The target is a glutaredoxin domain-containing protein from Actinomycetes. Its binding site combines a helical surface with neighbouring loops, and the binder is an antibody Fv. Every structure and outcome here is computed, and none has been confirmed by experiment.

Target sequence: MSSESATIDFYGASWCGDCRRAQALLEHYGVDFTYHDIDASDDDKNTAIELSGRPNIPVLRFPDGSVLTEPSNPLLNEKLTELGMI

Starting Fv: VH: EVQLVQSGAEVKKPGASVKVSCKASGYTSTDYAIHWVRQAPGQGLEWIGGIVLGRSYTKYRQKFQGRVTMTADTSTSTVYMELSSLRSEDTAVYYCARLYDAFAEISPDDEPGVWGQGTLVTVSS VL: DVQVTQSPSSLSASVGDRVTITCRSSQSLDKPFGINYLSWYLHKPGKAPQLLIYEASKRASGVPDRFSGSGSGTDFTLTISSLQPEDFATYYCMQNFDGQYTFGQGTKVEIK

The predicted pose of the binder on its target:
């Protein structure tokens, strides 16, 4: 069960401002995440699309299996609070 | 040095589509966003969406989802905005622009706040 | 949606006056590192908008030092310390904290 993780799976790219913004919030709180660069891996790009149903990034998969696509900072903060990660 | 140059004014009937171009020059990278903002007569500024030129990655304001399409031609450094199902309230000056975002990809020679000259789109019966 | 609301909608002032315009957001615009997602633009009829202030308080290149921005969280201010003839224009604040780019409704600064 190599895909089951206690951390967030973060799918993004360096040219994506929304990705950098979401990543900065996670780093601010010290929340662990695995960064998947969709430019470096076609498999990761395809996984991100399968998770959200669209090509938009960032895509975050949480330990409870839920997925957020392009979350705002307020929405991401609410989700992290809900899961007890902050 | 950095410039955004737009196509000329358009007159359209309700129900038609319009496609406005914006040519970027003076940039050394294609991994930057060009945004579209409009101003209807007597109104304020309204963001429509943006496209990362080298990636053809788009983000639209929800109000315009389904009516707007943005595309890019990296060989000519030109972005296009097409707005369909035009209504009289779509009459506006349409601008392409580099909007400031602290998290946007930053080139050493990139200056925030560059705008195109504007394109008047008139929708009339 | 994060909304921003400007006050006043218009004002009349004379050359040399100190002018203060406020922008209030519906949510805090602070990022975790204290950078604010708030910009100020100047717009004159027939011309493209001009960036004045970014990150709430940083002047854009070529903007005179009579323009200053301040504030954090939900409350932001643009100040023109001594109004000049070329400053009669409409001013807009803009936020992008939620990944949307939202402008205030504008503040028209008119000659008294």
């Amino acid at each position: 069960m190599s895909s089951e993780s206690a951390t967030i799976d973060f799918y993004g790219a360096s040219w994506c401002g929304d990705c950098r913004r979401a990543q900065a919030l996670l780093e601010h709180y010290g929340v662990d995440f695995t960064y998947h660069d969709i430019d470096a891996s076609d498999d990761d790009k395809n996984t991100a699309i399968e998770l959200s149903g669209r090509p938009n990034i960032p895509v975050l998969r949480f330990p409870d299996g839920s997925v957020l696509t392009e979350p705002s900072n307020p929405l991401l903060n609410e989700k992290l609070t809900e899961l007890g990660m902050i | 040095e950095v410039q955004l140059v737009q196509s000329g004014a358009e007159v359209k009937k309700p129900g038609a589509s319009v496609k406005v171009s914006c040519k970027a020059s003076g940039y050394t990278s294609t991994d930057y966003a060009i945004h579209w903002v409009r101003q209807a007569p007597g109104q304020g500024l309204e963001w429509i969406g943006g496209i990362v030129l080298g990636r053809s990655y788009t983000k639209y304001r929800q109000k315009f989802q389904g009516r707007v399409t943005m595309t890019a031609d990296t060989s000519t450094s030109t972005v296009y905005m097409e707005l369909s199902s035009l209504r009289s309230e779509d009459t506006a000056v349409y601008y392409c622009a580099r909007l400031y975002d602290a998290f946007a990809e930053i080139s050493p020679d990139d200056e925030p706040g560059v705008w195109g000259q504007g394109t008047l789109v008139t929708v009339s019966s | 949606d994060v909304q921003v609301t400007q006050s006043p909608s218009s004002l009349s002032a004379s050359v040399g006056d100190r002018v203060t315009i406020t922008c209030r957001s519906s949510q805090s615009l602070d990022k975790p590192f204290g950078i604010n997602y708030l910009s100020w633009y100047l717009h004159k009829p027939g011309k493209a908008p001009q960036l004045l202030i970014y990150e709430a308080s940083k002047r854009a290149s070529g903007v005179p030092d009579r323009f200053s921005g301040s504030g954090s969280g939900t409350d932001f201010t643009l100040t023109i310390s001594s109004l000049q003839p070329e400053d009669f224009a409409t001013y807009y604040c803009m936020q992008n904290f939620d990944g949307q780019y939202t402008f205030g409704q504008g503040t028209k600064v008119e000659i008294k």

Numbering runs sequentially along each chain, with no antibody scheme. Binder residues carry VH or VL, and residues without a chain label belong to the target.

In the starting model, VH D31, VH V52, VH R55 and VH Y57 gather around target W15. VH F103 lies against target R20, R21 and A24, while VL reaches A24, L25, H28, N73 and P74. Each candidate is compared with the baseline, meaning the best design so far.

Binding to the target is examined for VL F33→L/F97→L, and the predicted result is a gain over the baseline. VL F33 touches only A24, whereas leucine also reaches L25 and H28, perhaps because it fits this helix better than a flat ring. VL L97 keeps P74 but lets go of N73. Nearby, VL P32 trades H28 for Y29, and VL Q27 leaves P74. Neither substitution can be credited alone, and both are carried forward.

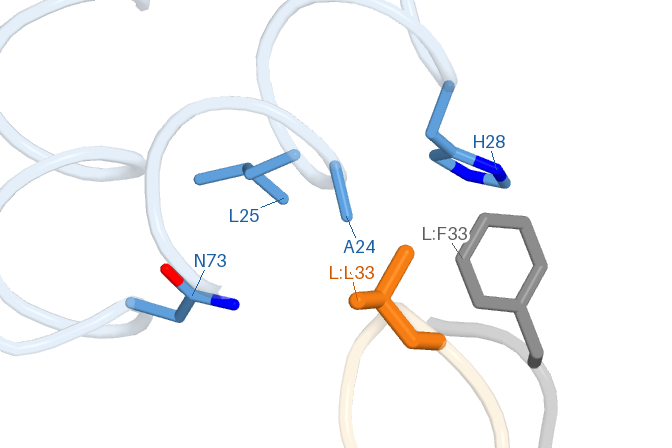
VL F33→L in the new pose, with the old side chain overlaid in gray, the new one in orange, and target A24, L25, H28 and N73 in blue. In every panel, a dashed line is a polar contact in that particular model; the text follows the consensus of the predictions, so the two can differ.

If we introduce VH F103→Y, we see looser predicted binding. Tyrosine keeps everything phenylalanine has in the baseline: packing against G17, R20, R21 and A24, and a backbone hydrogen bond to R20. The contacts do not explain the loss, and phenylalanine stays.

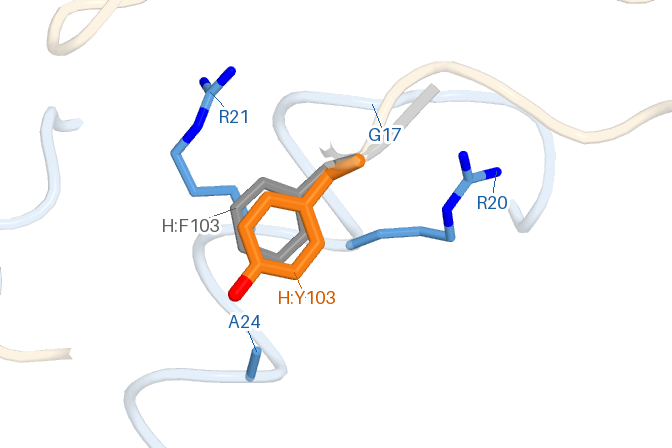
VH F103→Y beside target G17, R20, R21 and A24.

The predicted effect of VH R55→W on binding is strongly negative. Arginine does two jobs, resting against W15 and forming a salt bridge with D39. Tryptophan is bulkier and cannot pair with that charge. This may explain the loss, although the candidate has no reliable pose to inspect.

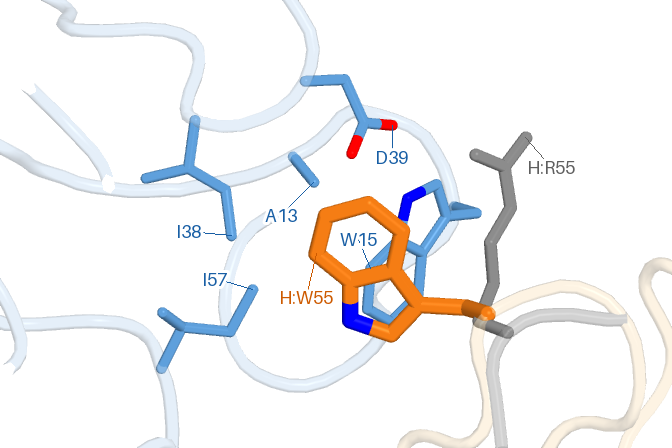
VH R55→W overlaid on the baseline pose, near target W15, D39 and I57.

In the VH Y57→V candidate, the modelled association with the target is far weaker than in the baseline. Tyrosine lies against W15, N56 and I57, and hydrogen bonds to E70 and the backbone of I57. The valine complex cannot be placed with confidence, but such a short, nonpolar side chain presumably supplies neither the reach nor the hydrogen bonds.

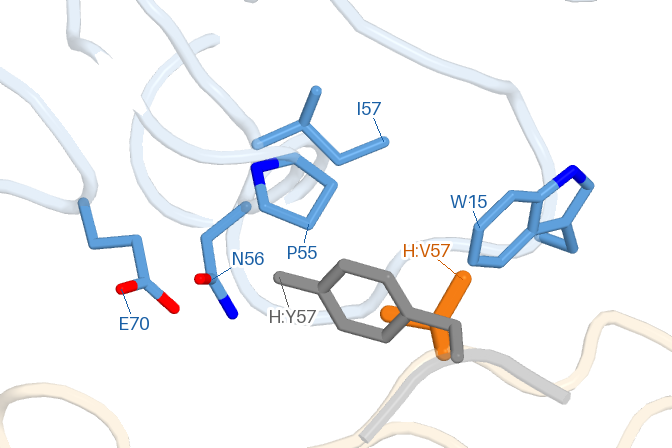
VH Y57→V overlaid on the baseline pose, with target W15, N56, I57 and E70.

VL L33→I likely disfavors complex formation, according to the prediction. Isoleucine holds A24 and L25 but misses H28, and VH F103 loses touch with G17. The two side chains are isomers, so shape is the probable cause: isoleucine branches closer to the backbone. Leucine is retained.

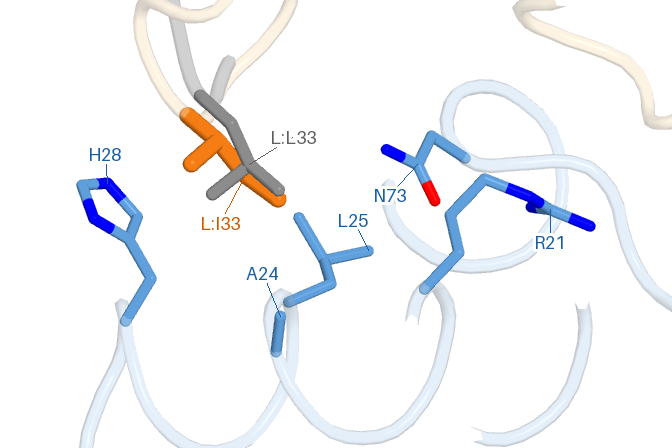
VL L33→I facing target A24, L25 and H28.

When binding is examined for VH F103→E, the computed result is a large loss. Glutamate keeps the backbone hydrogen bond to R20 but packs only against R21, giving up the ring's packing with G17, R20 and A24. A new backbone hydrogen bond from VL L97 to R21 does not compensate. An acid might seem a natural partner for two arginines, yet this position appears to need a nonpolar surface.

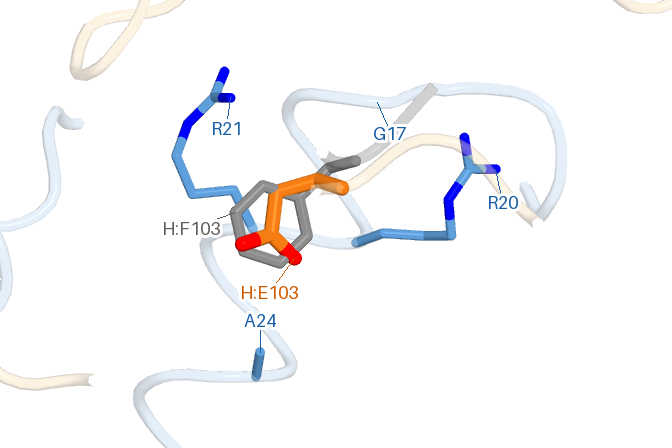
VH F103→E beside target G17, R20, R21 and A24.

If we introduce VH D101→S, we expect much looser binding. The aspartate has no persistent target contact, and the serine candidate yields no dependable pose, so contacts offer no explanation. One possibility is that the aspartate helps shape CDR-H3, the loop that presents VH F103.

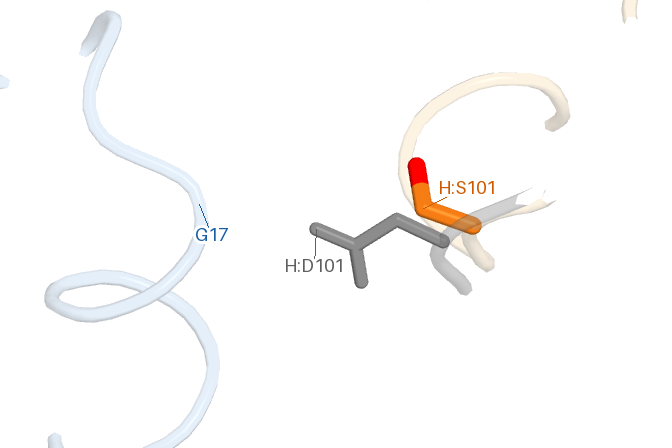
VH D101→S overlaid on the baseline pose, near target G17.

The computed effect of VL D98→W on binding is strongly negative. Aspartate only grazes R21 and S72, and with tryptophan the arrangement of the complex becomes uncertain. Such light contacts hardly account for the loss. The large ring may lack room, or the negative charge may matter near R21.

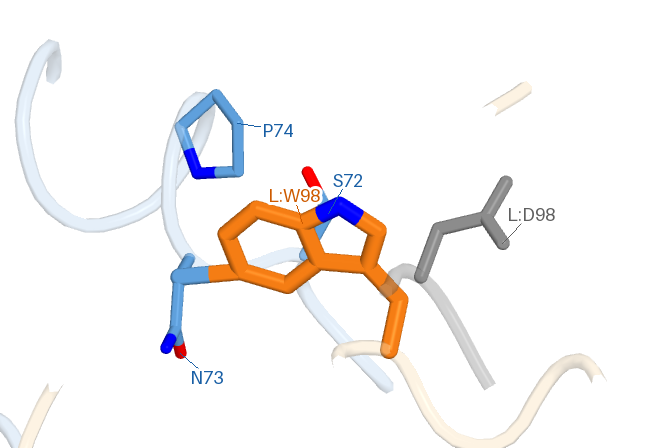
VL D98→W with target S72, N73 and P74.

In the VH Y57→F/VL G99→L candidate, predicted binding is far weaker than in the baseline, and no trustworthy pose emerges. Phenylalanine lacks the hydroxyl with which VH Y57 can hydrogen bond to the target loops. Leucine adds bulk where VL G99 just brushes D18 and R21. Either change could be responsible, so the pair does not isolate the value of the hydroxyl.

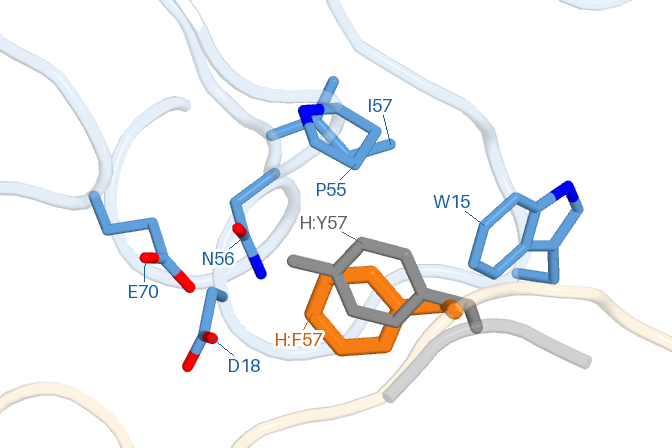
VH Y57→F overlaid on the baseline pose, among target W15, N56, I57 and E70.

VH F103→V is predicted to disfavor complex formation. Valine preserves the backbone hydrogen bond to R20 and still meets R20 and R21, but it no longer reaches G17 or A24. Being hydrophobic seems insufficient without the size to span this stretch of helix.

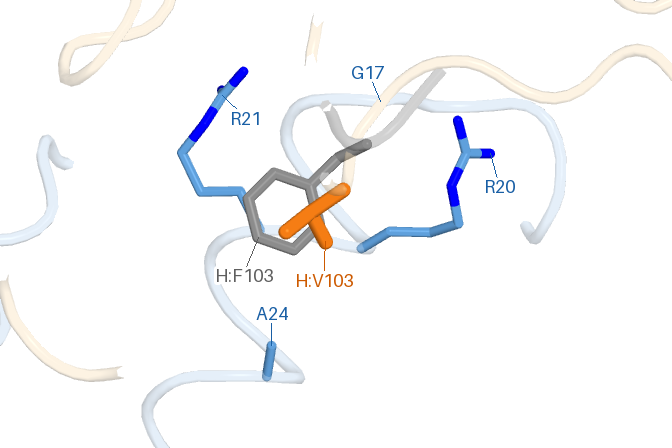
VH F103→V beside target G17, R20, R21 and A24.

Examining binding for VH R55→F gives a large predicted loss. The Fv adopts a different pose, in which phenylalanine meets N73 and P74, and arginine's contacts with W15 and D39 are gone. Both aromatic replacements fare badly, which suggests that a ring cannot stand in for the charge pairing with D39.

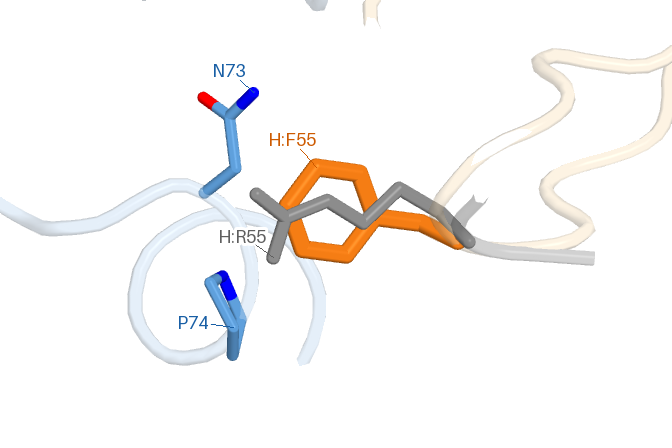
VH R55→F with the old binder overlaid on the new pose, beside target N73 and P74.

If we introduce VH F103→N, the modelled binding is looser. Asparagine touches G17 and R21 but loses the packing with R20 and A24, along with the backbone hydrogen bond. The salt bridge from VH E105 to R20 also disappears. A small polar group apparently covers the helix less well, and phenylalanine again stays.

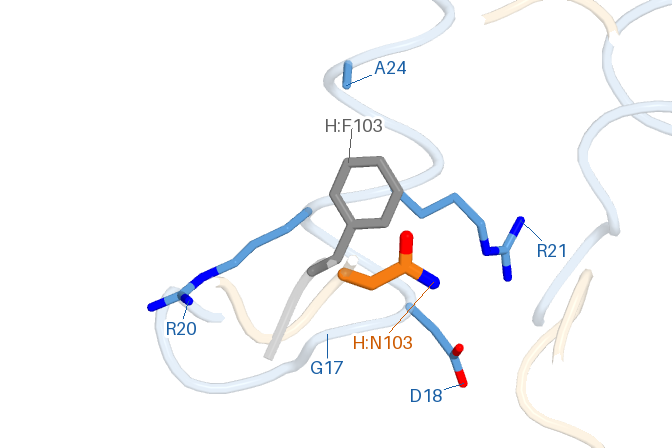
VH F103→N beside target G17, R20, R21 and A24.

The predicted effect of VL Q100→Y on binding is positive. Glutamine makes no lasting target contact, while tyrosine lies against E70 and hydrogen bonds to it, plausibly because the rigid ring carries a donor out to the acid. VH Y57 gains a hydrogen bond to N56, VL P32 meets N73, and VL L97 meets S72, although VH E105 loses its salt bridge with R20. This candidate becomes the baseline.

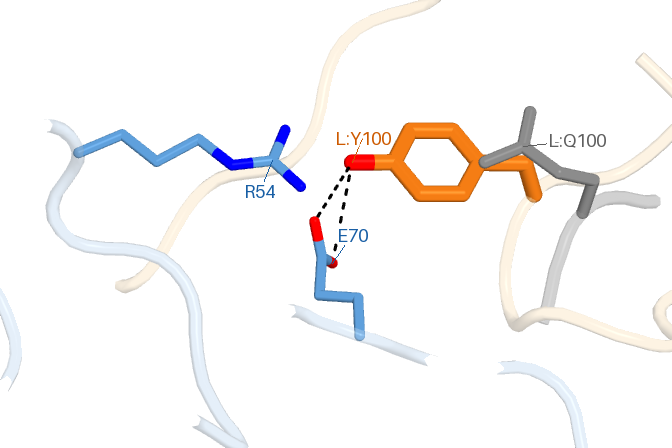
VL Q100→Y with target R54 and E70.

In the VH D101→E/VL Y37→I candidate, the computed association is far weaker than in the baseline. VL Y37 rests against R21, which isoleucine scarcely reaches, and glutamate loses the faint contact of VH D101 with G17. VH F103 also stops packing against G17 and R20, while VL L97 gains a backbone hydrogen bond to R21. The fit around this helix seems disturbed, but neither substitution can be blamed alone, and neither is kept.

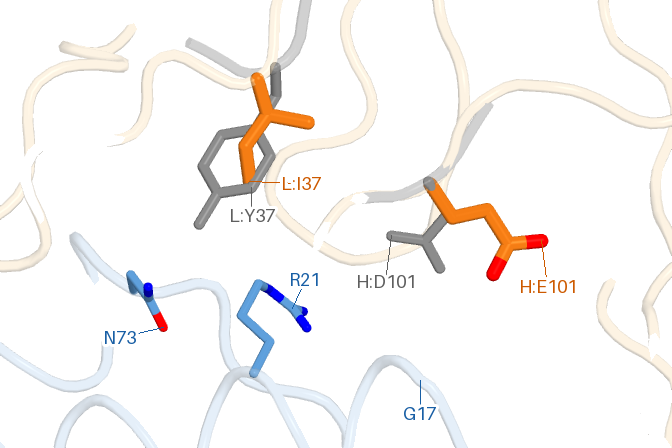
VH D101→E/VL Y37→I with target G17, R21 and N73.

VH E105→V is expected to strongly disfavor complex formation. In this baseline the glutamate only skims R20, and the valine complex has no well-defined pose, so direct contacts leave the size of the loss unexplained. Longer-range attraction to R20 or an effect on CDR-H3 shape may be involved.

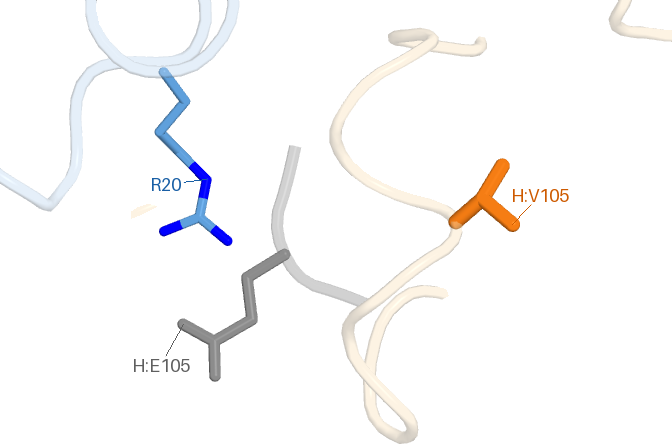
VH E105→V overlaid on the baseline pose, near target R20.

Binding is examined for VL K31→D, and the predicted result is a large gain over the baseline. Lysine makes only glancing contact with N73 and P74, whereas aspartate settles against N73 and hydrogen bonds to it. A short hydrogen bond acceptor probably suits this spot better than a long, positive side chain. The gain comes even though VH K59 loses a salt bridge with E70 and VL P32 leaves N73. The substitution is kept.

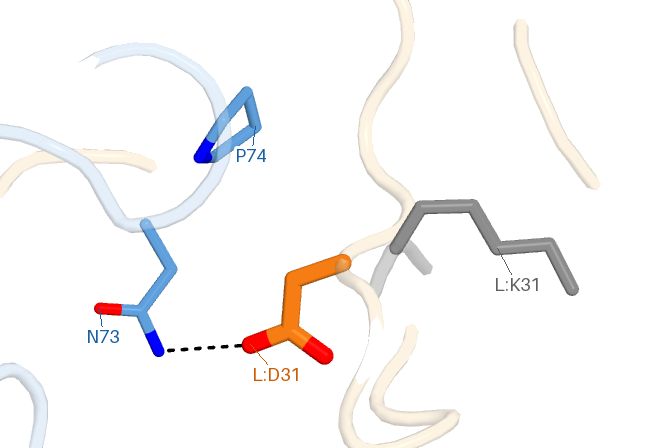
VL K31→D beside target N73 and P74.

The best design overall carries VL K31→D/F33→L/F97→L/Q100→Y, with VH unchanged. Its predicted binding is far better than that of the start, and its interface is modelled with confidence.

Final Fv: VH: EVQLVQSGAEVKKPGASVKVSCKASGYTSTDYAIHWVRQAPGQGLEWIGGIVLGRSYTKYRQKFQGRVTMTADTSTSTVYMELSSLRSEDTAVYYCARLYDAFAEISPDDEPGVWGQGTLVTVSS VL: DVQVTQSPSSLSASVGDRVTITCRSSQSLDDPLGINYLSWYLHKPGKAPQLLIYEASKRASGVPDRFSGSGSGTDFTLTISSLQPEDFATYYCMQNLDGYYTFGQGTKVEIK

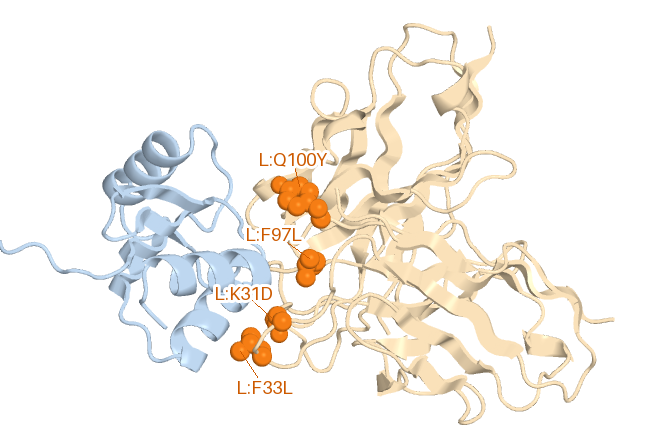
The whole final complex, with the target in pale blue, the binder in pale orange, and side chains that differ from the start as orange spheres.

The predictions favor a binder that surrounds target W15 and satisfies the polar groups beside it. That means arginine at VH 55 to pair with D39 and tyrosine at VH 57 to hydrogen bond with N56 and the I57 backbone, accompanied by VH D31 and VH V52 on W15 and VH K59 on D18. Along the helix from G17 to H28, they favor well-fitted nonpolar surfaces: phenylalanine at VH 103 and leucine at VL 33, with VL Y37 against R21. From E70 to P74, they favor tyrosine at VL 100 for E70 and aspartate at VL 31 for N73. VL L97 packs alongside, though its separate contribution is unknown.

The predictions argue against aromatic rings at VH 55, valine at VH 57, smaller or more polar residues at VH 103, isoleucine at VL 33 and tryptophan at VL 98. They also favor keeping the acids VH D101 and VH E105, since a residue that hardly meets the target can still be costly to replace.